Fitting a minibinder to a helical face of a Clostridium protein

How do you grip a surface that is part oil and part salt? Our target, a CXXX repeat peptide modification system protein from Clostridium (possibly just one domain of it), presents helices where leucines and a phenylalanine lie among acidic and basic side chains. Covering nonpolar atoms is generally favorable, but covering a charge strips away its water. All structures and binding effects here are computed, and none has been tested by experiment.

The target sequence is MDEKVLGQIKKEERDIIQDLYERINSLESLAITLSEKSLDTDEEEMFYTKLLKDFNETNRKYNDFWKYISNKYNVTLGKCYIDFSDCLIYSAE

Our starting minibinder is GRKFTEKDFEDFKRLLEELAGKIPPFVAEVAAEQARKVAEKGLPVDVLIPILKVLFEQMGLPEWEVVKKFLEEKRRQ

Here is the predicted structure of the unmutated complex.
């Protein structure tokens, strides 16, 4: 099966976007666990609030970096994906 | 990657007991819950590492270094 390759990002670019992606997933996992429990103390509530702020900021950075990738490699978010193992941008169409 | 097993989870609970009194009970509870979910789903150790890193670093807990070493050892098994 031949996937259409639209480009190849640099390893340092892959490292950045992969780290952002993994951090988003980690923040989401923690947020789900916290949403399932009673937050009985100020410390717990402050942690949850900071977690949500970090989630929003990380998503913003992820979207901004995708804009950079989209412009540099002439691809469209939502019509492609990056395989972090080979740094290749594949068509999702 | 190497899956985080039920045995790894039992070892992790013992590590959390050793950290009792050094980290907030809330952190230990959330850490144990994350580890339990990863073990139940048979997910790689690599899934748990970034989750616990966020938890410990956001709480400013230097004990992350102890937890990190534990997880890296499990990953290499």
């Amino acid at each position: 099966m031949d996937e259409k390759v639209l480009g190849q990002i640099k390893k340092e670019e892959r490292d950045i976007i992969q780290d952002l992606y993994e951090r988003i997933n980690s923040l989401e996992s923690l947020a789900i666990t916290l949403s399932e429990k009673s937050l009985d103390t100020d410390e717990e509530e402050m942690f949850y609030t900071k977690l949500l702020k970090d989630f929003n900021e990380t998503n913003r950075k992820y979207n901004d970096f995708w804009k950079y990738i989209s412009n540099k490699y002439n691809v469209t978010l939502g019509k492609c994906y990056i395989d972090f193992s080979d740094c290749l941008i594949y068509s999702a169409e | 990657g190497r899956k985080f097993t039920e045995k790894d989870f039992e070892d992790f609970k013992r590590l959390l007991e050793e950290l009792a009194g050094k980290i907030p009970p809330f952190v230990a509870e959330v850490a144990a819950e994350q580890a339990r979910k990863v073990a139940e789903k048979g997910l790689p150790v690599d899934v748990l590492i970034p989750i616990l890193k966020v938890l410990f670093e956001q709480m400013g807990l230097p004990e992350w270094e102890v937890v990190k070493k534990f997880l890296e050892e499990k990953r290499r098994q």

The binder's second and third helices face the target. Each mutant is compared with the baseline, the best design so far, and substitutions always refer to the binder.

We begin with Q34T, which on this prediction makes binding weaker. The glutamine, in helix 2, hydrogen-bonds to target S29 and T33 and rests against L30. Threonine only grazes L30 and T33, so although it too is polar, it seems too short to do the job.

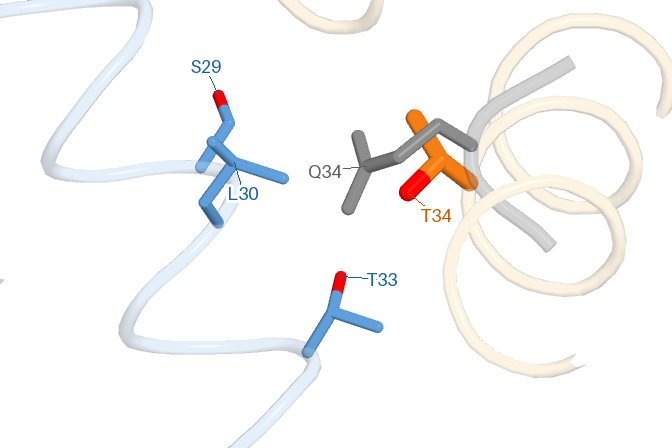
Q34T beside target S29, L30 and T33, with the old side chain gray, the new one orange and target residues blue, as in all the close-ups. The close-ups each come from a single predicted structure, whose polar contacts are dashed; a bond that most other predictions lack is treated as absent in the text.

The predicted outcome for P24R+F26D is a loss. Position 24, in a loop, hardly reaches the target with either residue. Binder F26, in helix 2, lies against target L34, E44 and F47, whereas aspartate keeps only E44, setting acid against acid. That is a plausible cause, though the substitutions are not separated.

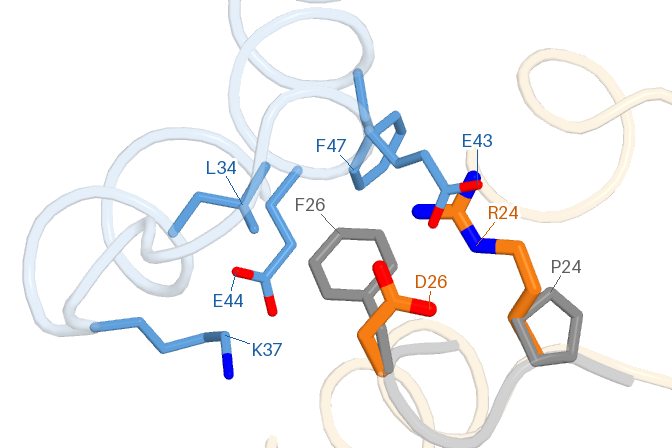
P24R+F26D with target L34, K37, E43, E44 and F47.

If we make F26R, the binder is expected to bind far worse. Arginine forms a salt bridge with target E44, but it gives up L34 and F47 and comes close to the target's positive K37. An ion pair appears to be a poor trade for the ring's nonpolar contacts.

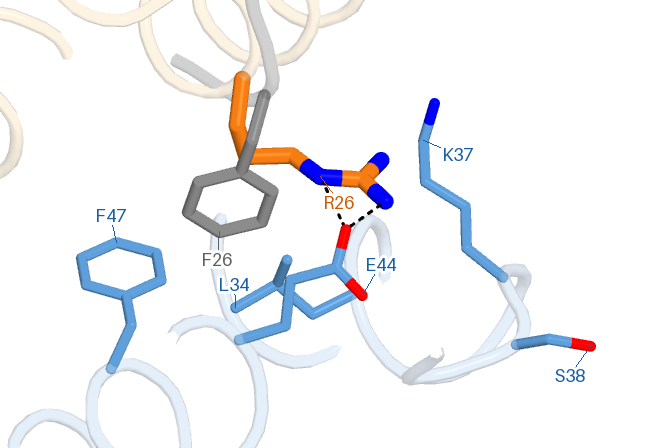
F26R with target L34, K37, S38, E44 and F47.

With E29D+L55K, the binder is predicted to fall far below the baseline. Binder E29 pairs with target K37, and binder L55, in helix 3, sits against target L30 and F47. The mutant cannot be placed reliably, so we have no new contacts to read. Burying a lysine would be costly, but shortening the acid may matter too.

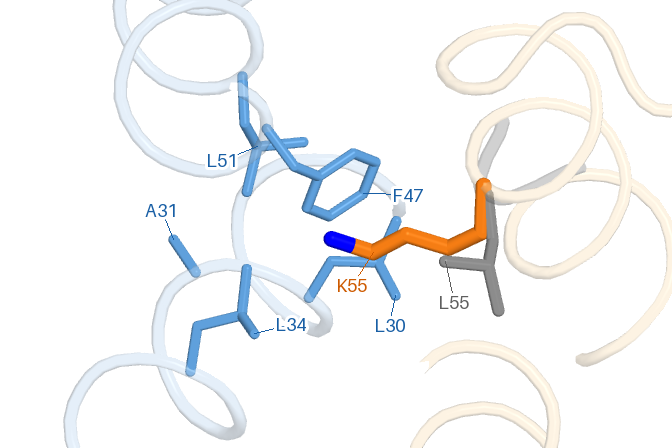
L55K, laid onto the earlier design's pose, with target L30, A31, L34, F47 and L51.

For K37I+P50I, the computed affinity declines. The binder's K37, in helix 2, loses its hydrogen bond to target T33 and its salt bridge to E36, neither of which isoleucine can make. In helix 3, I50 reaches target E22, where proline merely brushed S26. That new contact apparently does not make up for the losses.

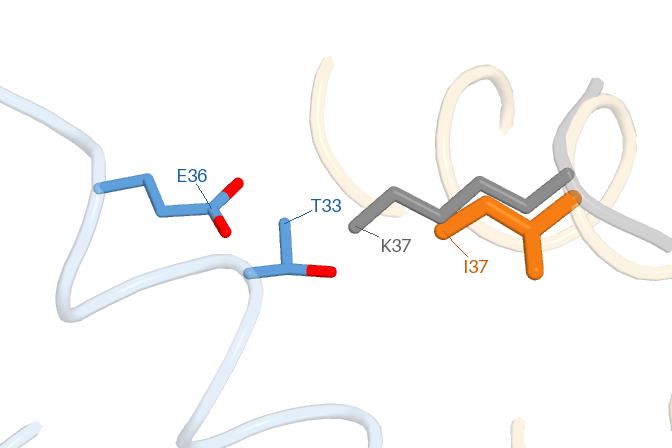
K37I with target T33 and E36.

With F26N, predicted binding suffers badly. Asparagine touches target E44 but leaves L34 and F47. Since it is neutral, charge repulsion cannot be the whole story at this position, and the missing ring is the likelier common thread. The contacts do not explain why the earlier aspartate mutant loses less.

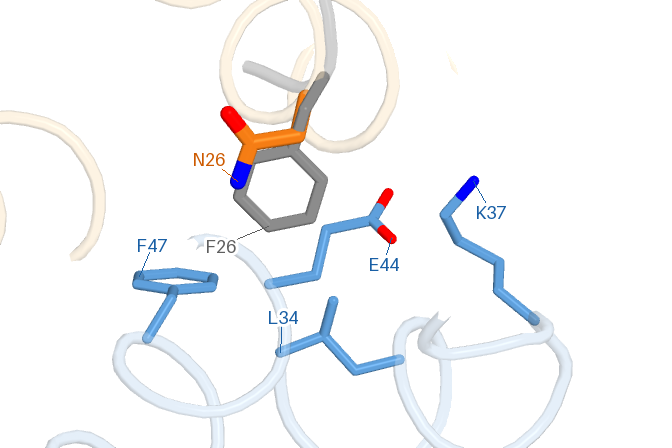
F26N with target L34, K37, E44 and F47.

F26Y+K37R would weaken binding, according to the model. Both changes are conservative. Binder R37 keeps the lysine's links to target T33 and E36, and tyrosine still meets target E44 and F47, but no longer L34. Perhaps its hydroxyl suits that nonpolar corner poorly, although we cannot clear the arginine.

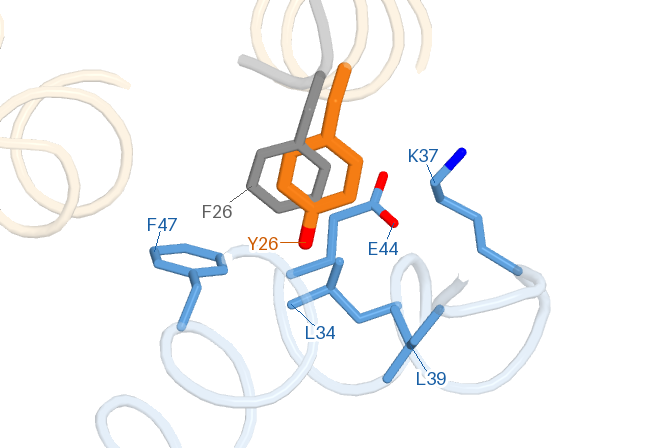
F26Y with target L34, K37, L39, E44 and F47.

The computed result for K37R+I51K is a large loss. Binder I51, in helix 3, nestles against target S26, S29 and L30, and the mutant finds no dependable binding position. Arginine preserved the contacts of position 37 a moment ago, so suspicion falls on forcing a lysine's charge against the target's leucine.

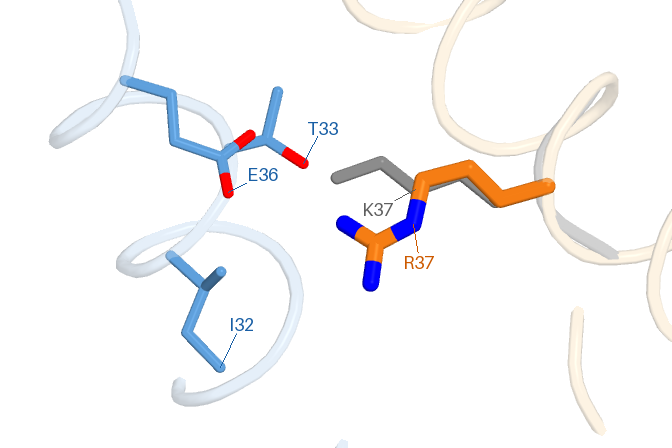
K37R, laid onto the earlier design's pose, with target I32, T33 and E36.

Make I51T, and the binder should bind about equally well, by this prediction. Threonine is branched like isoleucine and stays against target S26 and L30. It loses S29 but adds a hydrogen bond to S26, which may even things out. The baseline keeps its isoleucine.

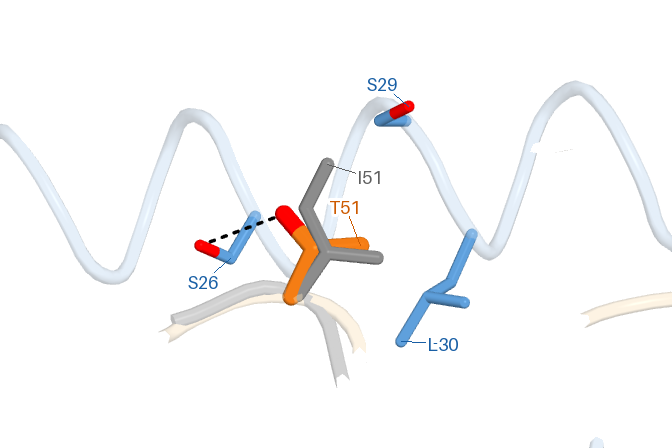
I51T with target S26, S29 and L30.

A binder carrying F26S+K37I is expected to underperform the baseline by a wide margin. No trustworthy complex emerges. The pair removes both the ring that meets target L34 and F47 and the lysine that holds target T33 and E36, plausibly loosening helix 2 in separate places.

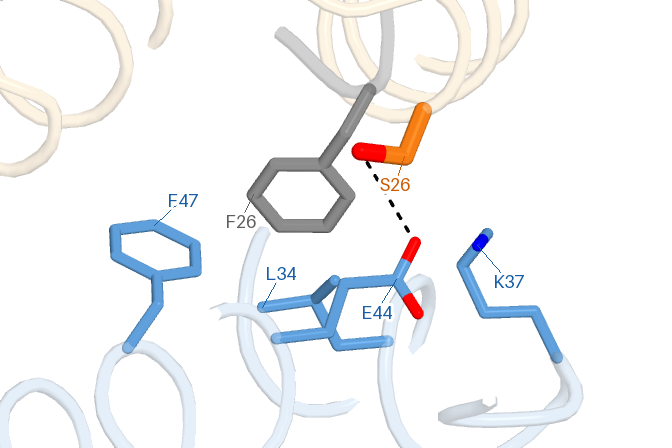
F26S with target L34, K37, E44 and F47.

F26Y+E29V brings a decline in modeled affinity. This time tyrosine keeps only target E44, and valine cannot replace the glutamate's salt bridge to target K37. Either could be responsible, but notice that tyrosine again misses target L34.

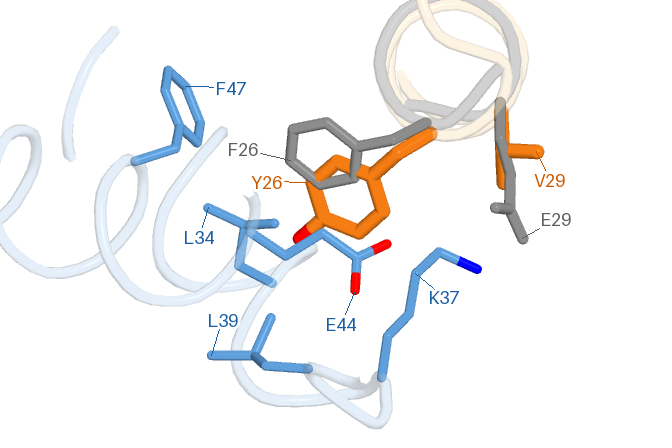
F26Y+E29V with target L34, K37, L39, E44 and F47.

As for F26D+K37E, predicted binding suffers heavily. The model settles on no convincing arrangement. In the baseline geometry, these acids would face target E44 and E36 respectively, so repulsion probably compounds the loss of the ring and the salt bridge.

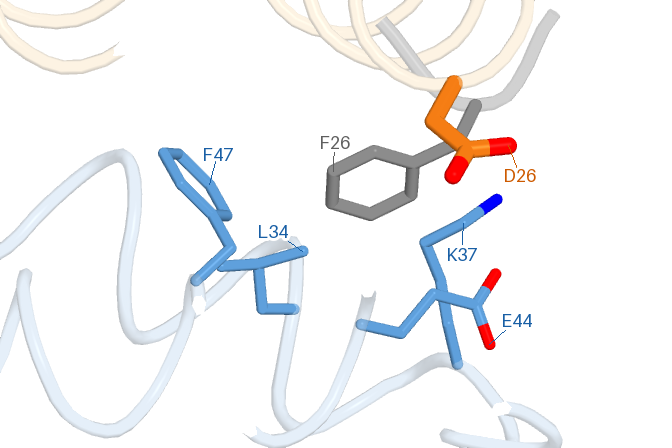
F26D with target L34, K37, E44 and F47.

On this prediction, V47E+M59E makes binding stronger. Both lie in helix 3, and position 47 has no lasting contact with the target before or after. Binder M59 lay against target E43 and F47; glutamate keeps F47 and gains a salt bridge to target K50, despite approaching the acidic E43. The bridge may explain the gain, but an indirect effect of binder E47 is possible. Both substitutions enter the baseline.

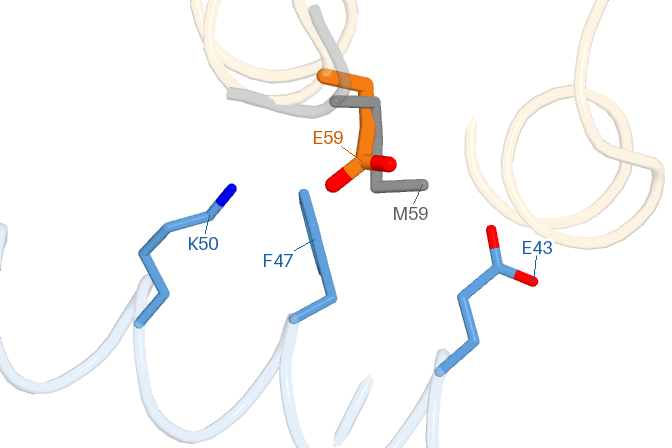
M59E with target E43, F47 and K50.

The modeled outcome for V54I is a gain. In helix 3, valine already touches target L27 and L30. Isoleucine keeps these and extends to R23 and S26, suggesting that there is room for an extra carbon while staying nonpolar beside the leucines. We carry I54 forward.

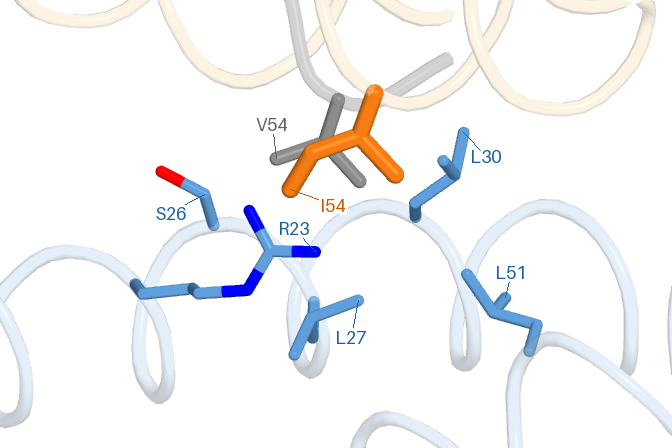
V54I with target R23, S26, L27, L30 and L51.

If L55F+Q58G is made, the binder is predicted to bind worse. Phenylalanine meets target L30 and F47, just as leucine did. Binder Q58, in helix 3, had lain against target F47 and K50 and hydrogen-bonded to the F47 backbone, while glycine scarcely reaches them. Binder F26 also shifts off F47. Glycine's lost contacts and poor helix propensity could account for this, though the larger ring may contribute.

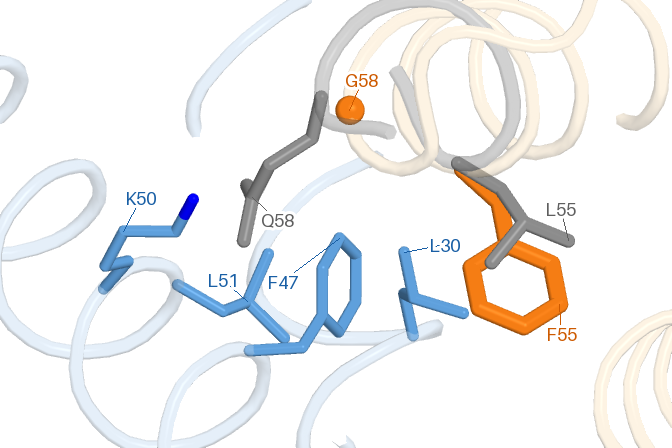
L55F+Q58G with target L30, F47, K50 and L51.

With Q58Y, the binder is expected to track the baseline closely. Tyrosine spreads across target F47, K50, L51 and D54, with hydrogen bonds to K50 and D54. However, the bond to the F47 backbone goes, and binder L55 slips off target L30. The changes may simply cancel, and the baseline stays as it is.

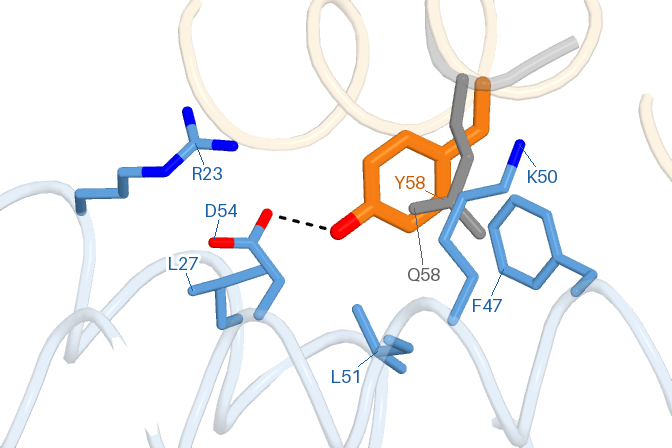
Q58Y with target R23, L27, F47, K50, L51 and D54.

P50R+Q58Y gives an improvement in computed affinity. Tyrosine covers the same patch and again hydrogen-bonds to target D54. Where proline only skimmed target S26, binder R50 reaches target E22 and forms a salt bridge. Since tyrosine alone makes little difference, arginine probably supplies the gain, at least in its company. Both join the baseline.

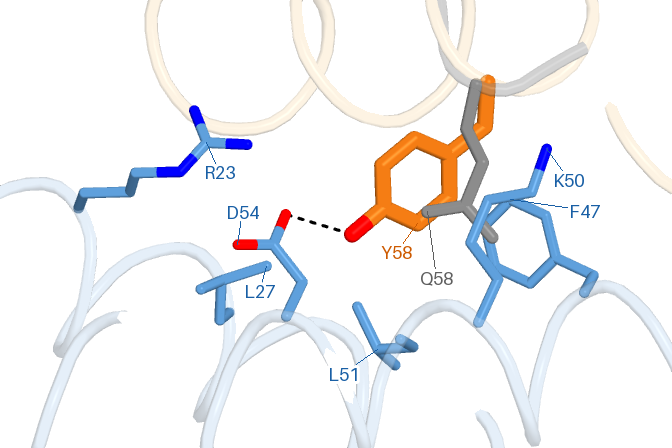
Q58Y with target R23, L27, F47, K50, L51 and D54.

With E29R+Y58R, modeled binding suffers. Binder R29 trades the salt bridge to target K37 for one to E44. Binder R58 pairs with target D54 and still touches F47, but it leaves K50 and L51 and approaches the positive R23. The new ion pairs seem not to repay the lost coverage and added repulsion, though we cannot divide the blame.

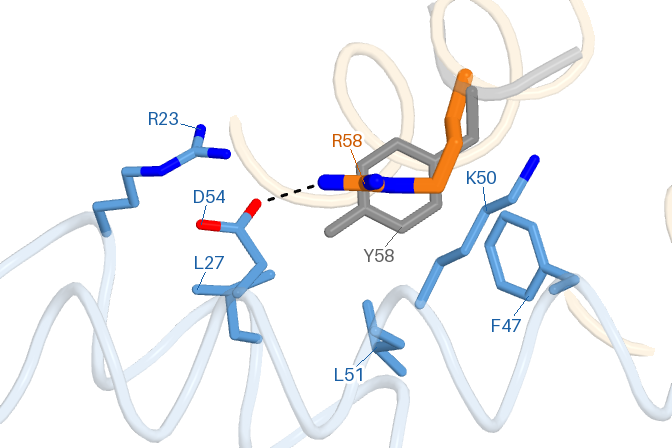
Y58R with target R23, L27, F47, K50, L51 and D54.

The best design overall is therefore V47E+P50R+V54I+Q58Y+M59E, which has a confidently modeled interface and is predicted to bind far better than the start.

Its sequence is GRKFTEKDFEDFKRLLEELAGKIPPFVAEVAAEQARKVAEKGLPVDELIRILKILFEYEGLPEWEVVKKFLEEKRRQ

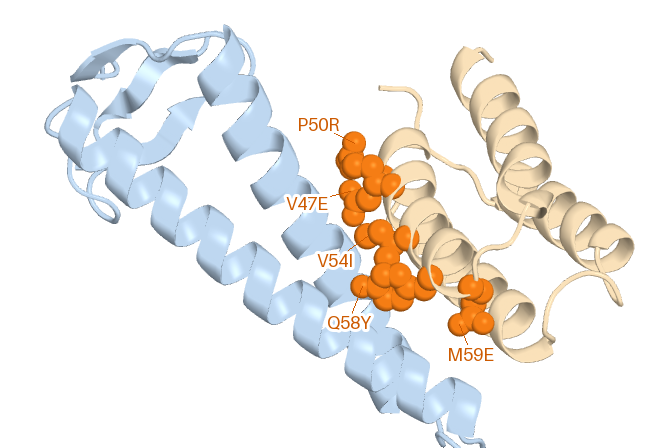
The whole final complex, with the target pale blue, the binder pale orange and the side chains that differ from the start as orange spheres.

So what does this target want? The predictions favor nonpolar cover for its L27, L30, L34 and F47. On the binder, that means phenylalanine at 26, isoleucine at 54, leucine at 55, and a branched side chain at 51, where threonine does about as well as isoleucine. At 58, glutamine and tyrosine both serve, each combining surface contact with hydrogen bonding.

Around that center, the predictions favor polar side chains long enough to reach a partner: binder Q34 for target S29 and T33, binder K37 for target T33 and E36, binder E29 for target K37, and binder R50 for target E22. Several of these preferences rest on paired substitutions. The case for binder E47 and E59 is especially tentative, since they arrive together and the bridge from E59 to target K50 is absent from the final model.

The predictions argue against replacing F26, shortening Q34, removing the positive charge at binder position 37, and putting lysine at 51 or 55. In these models, a salt bridge seems most useful when it adds to the nonpolar contact, and a poor bargain when it takes its place.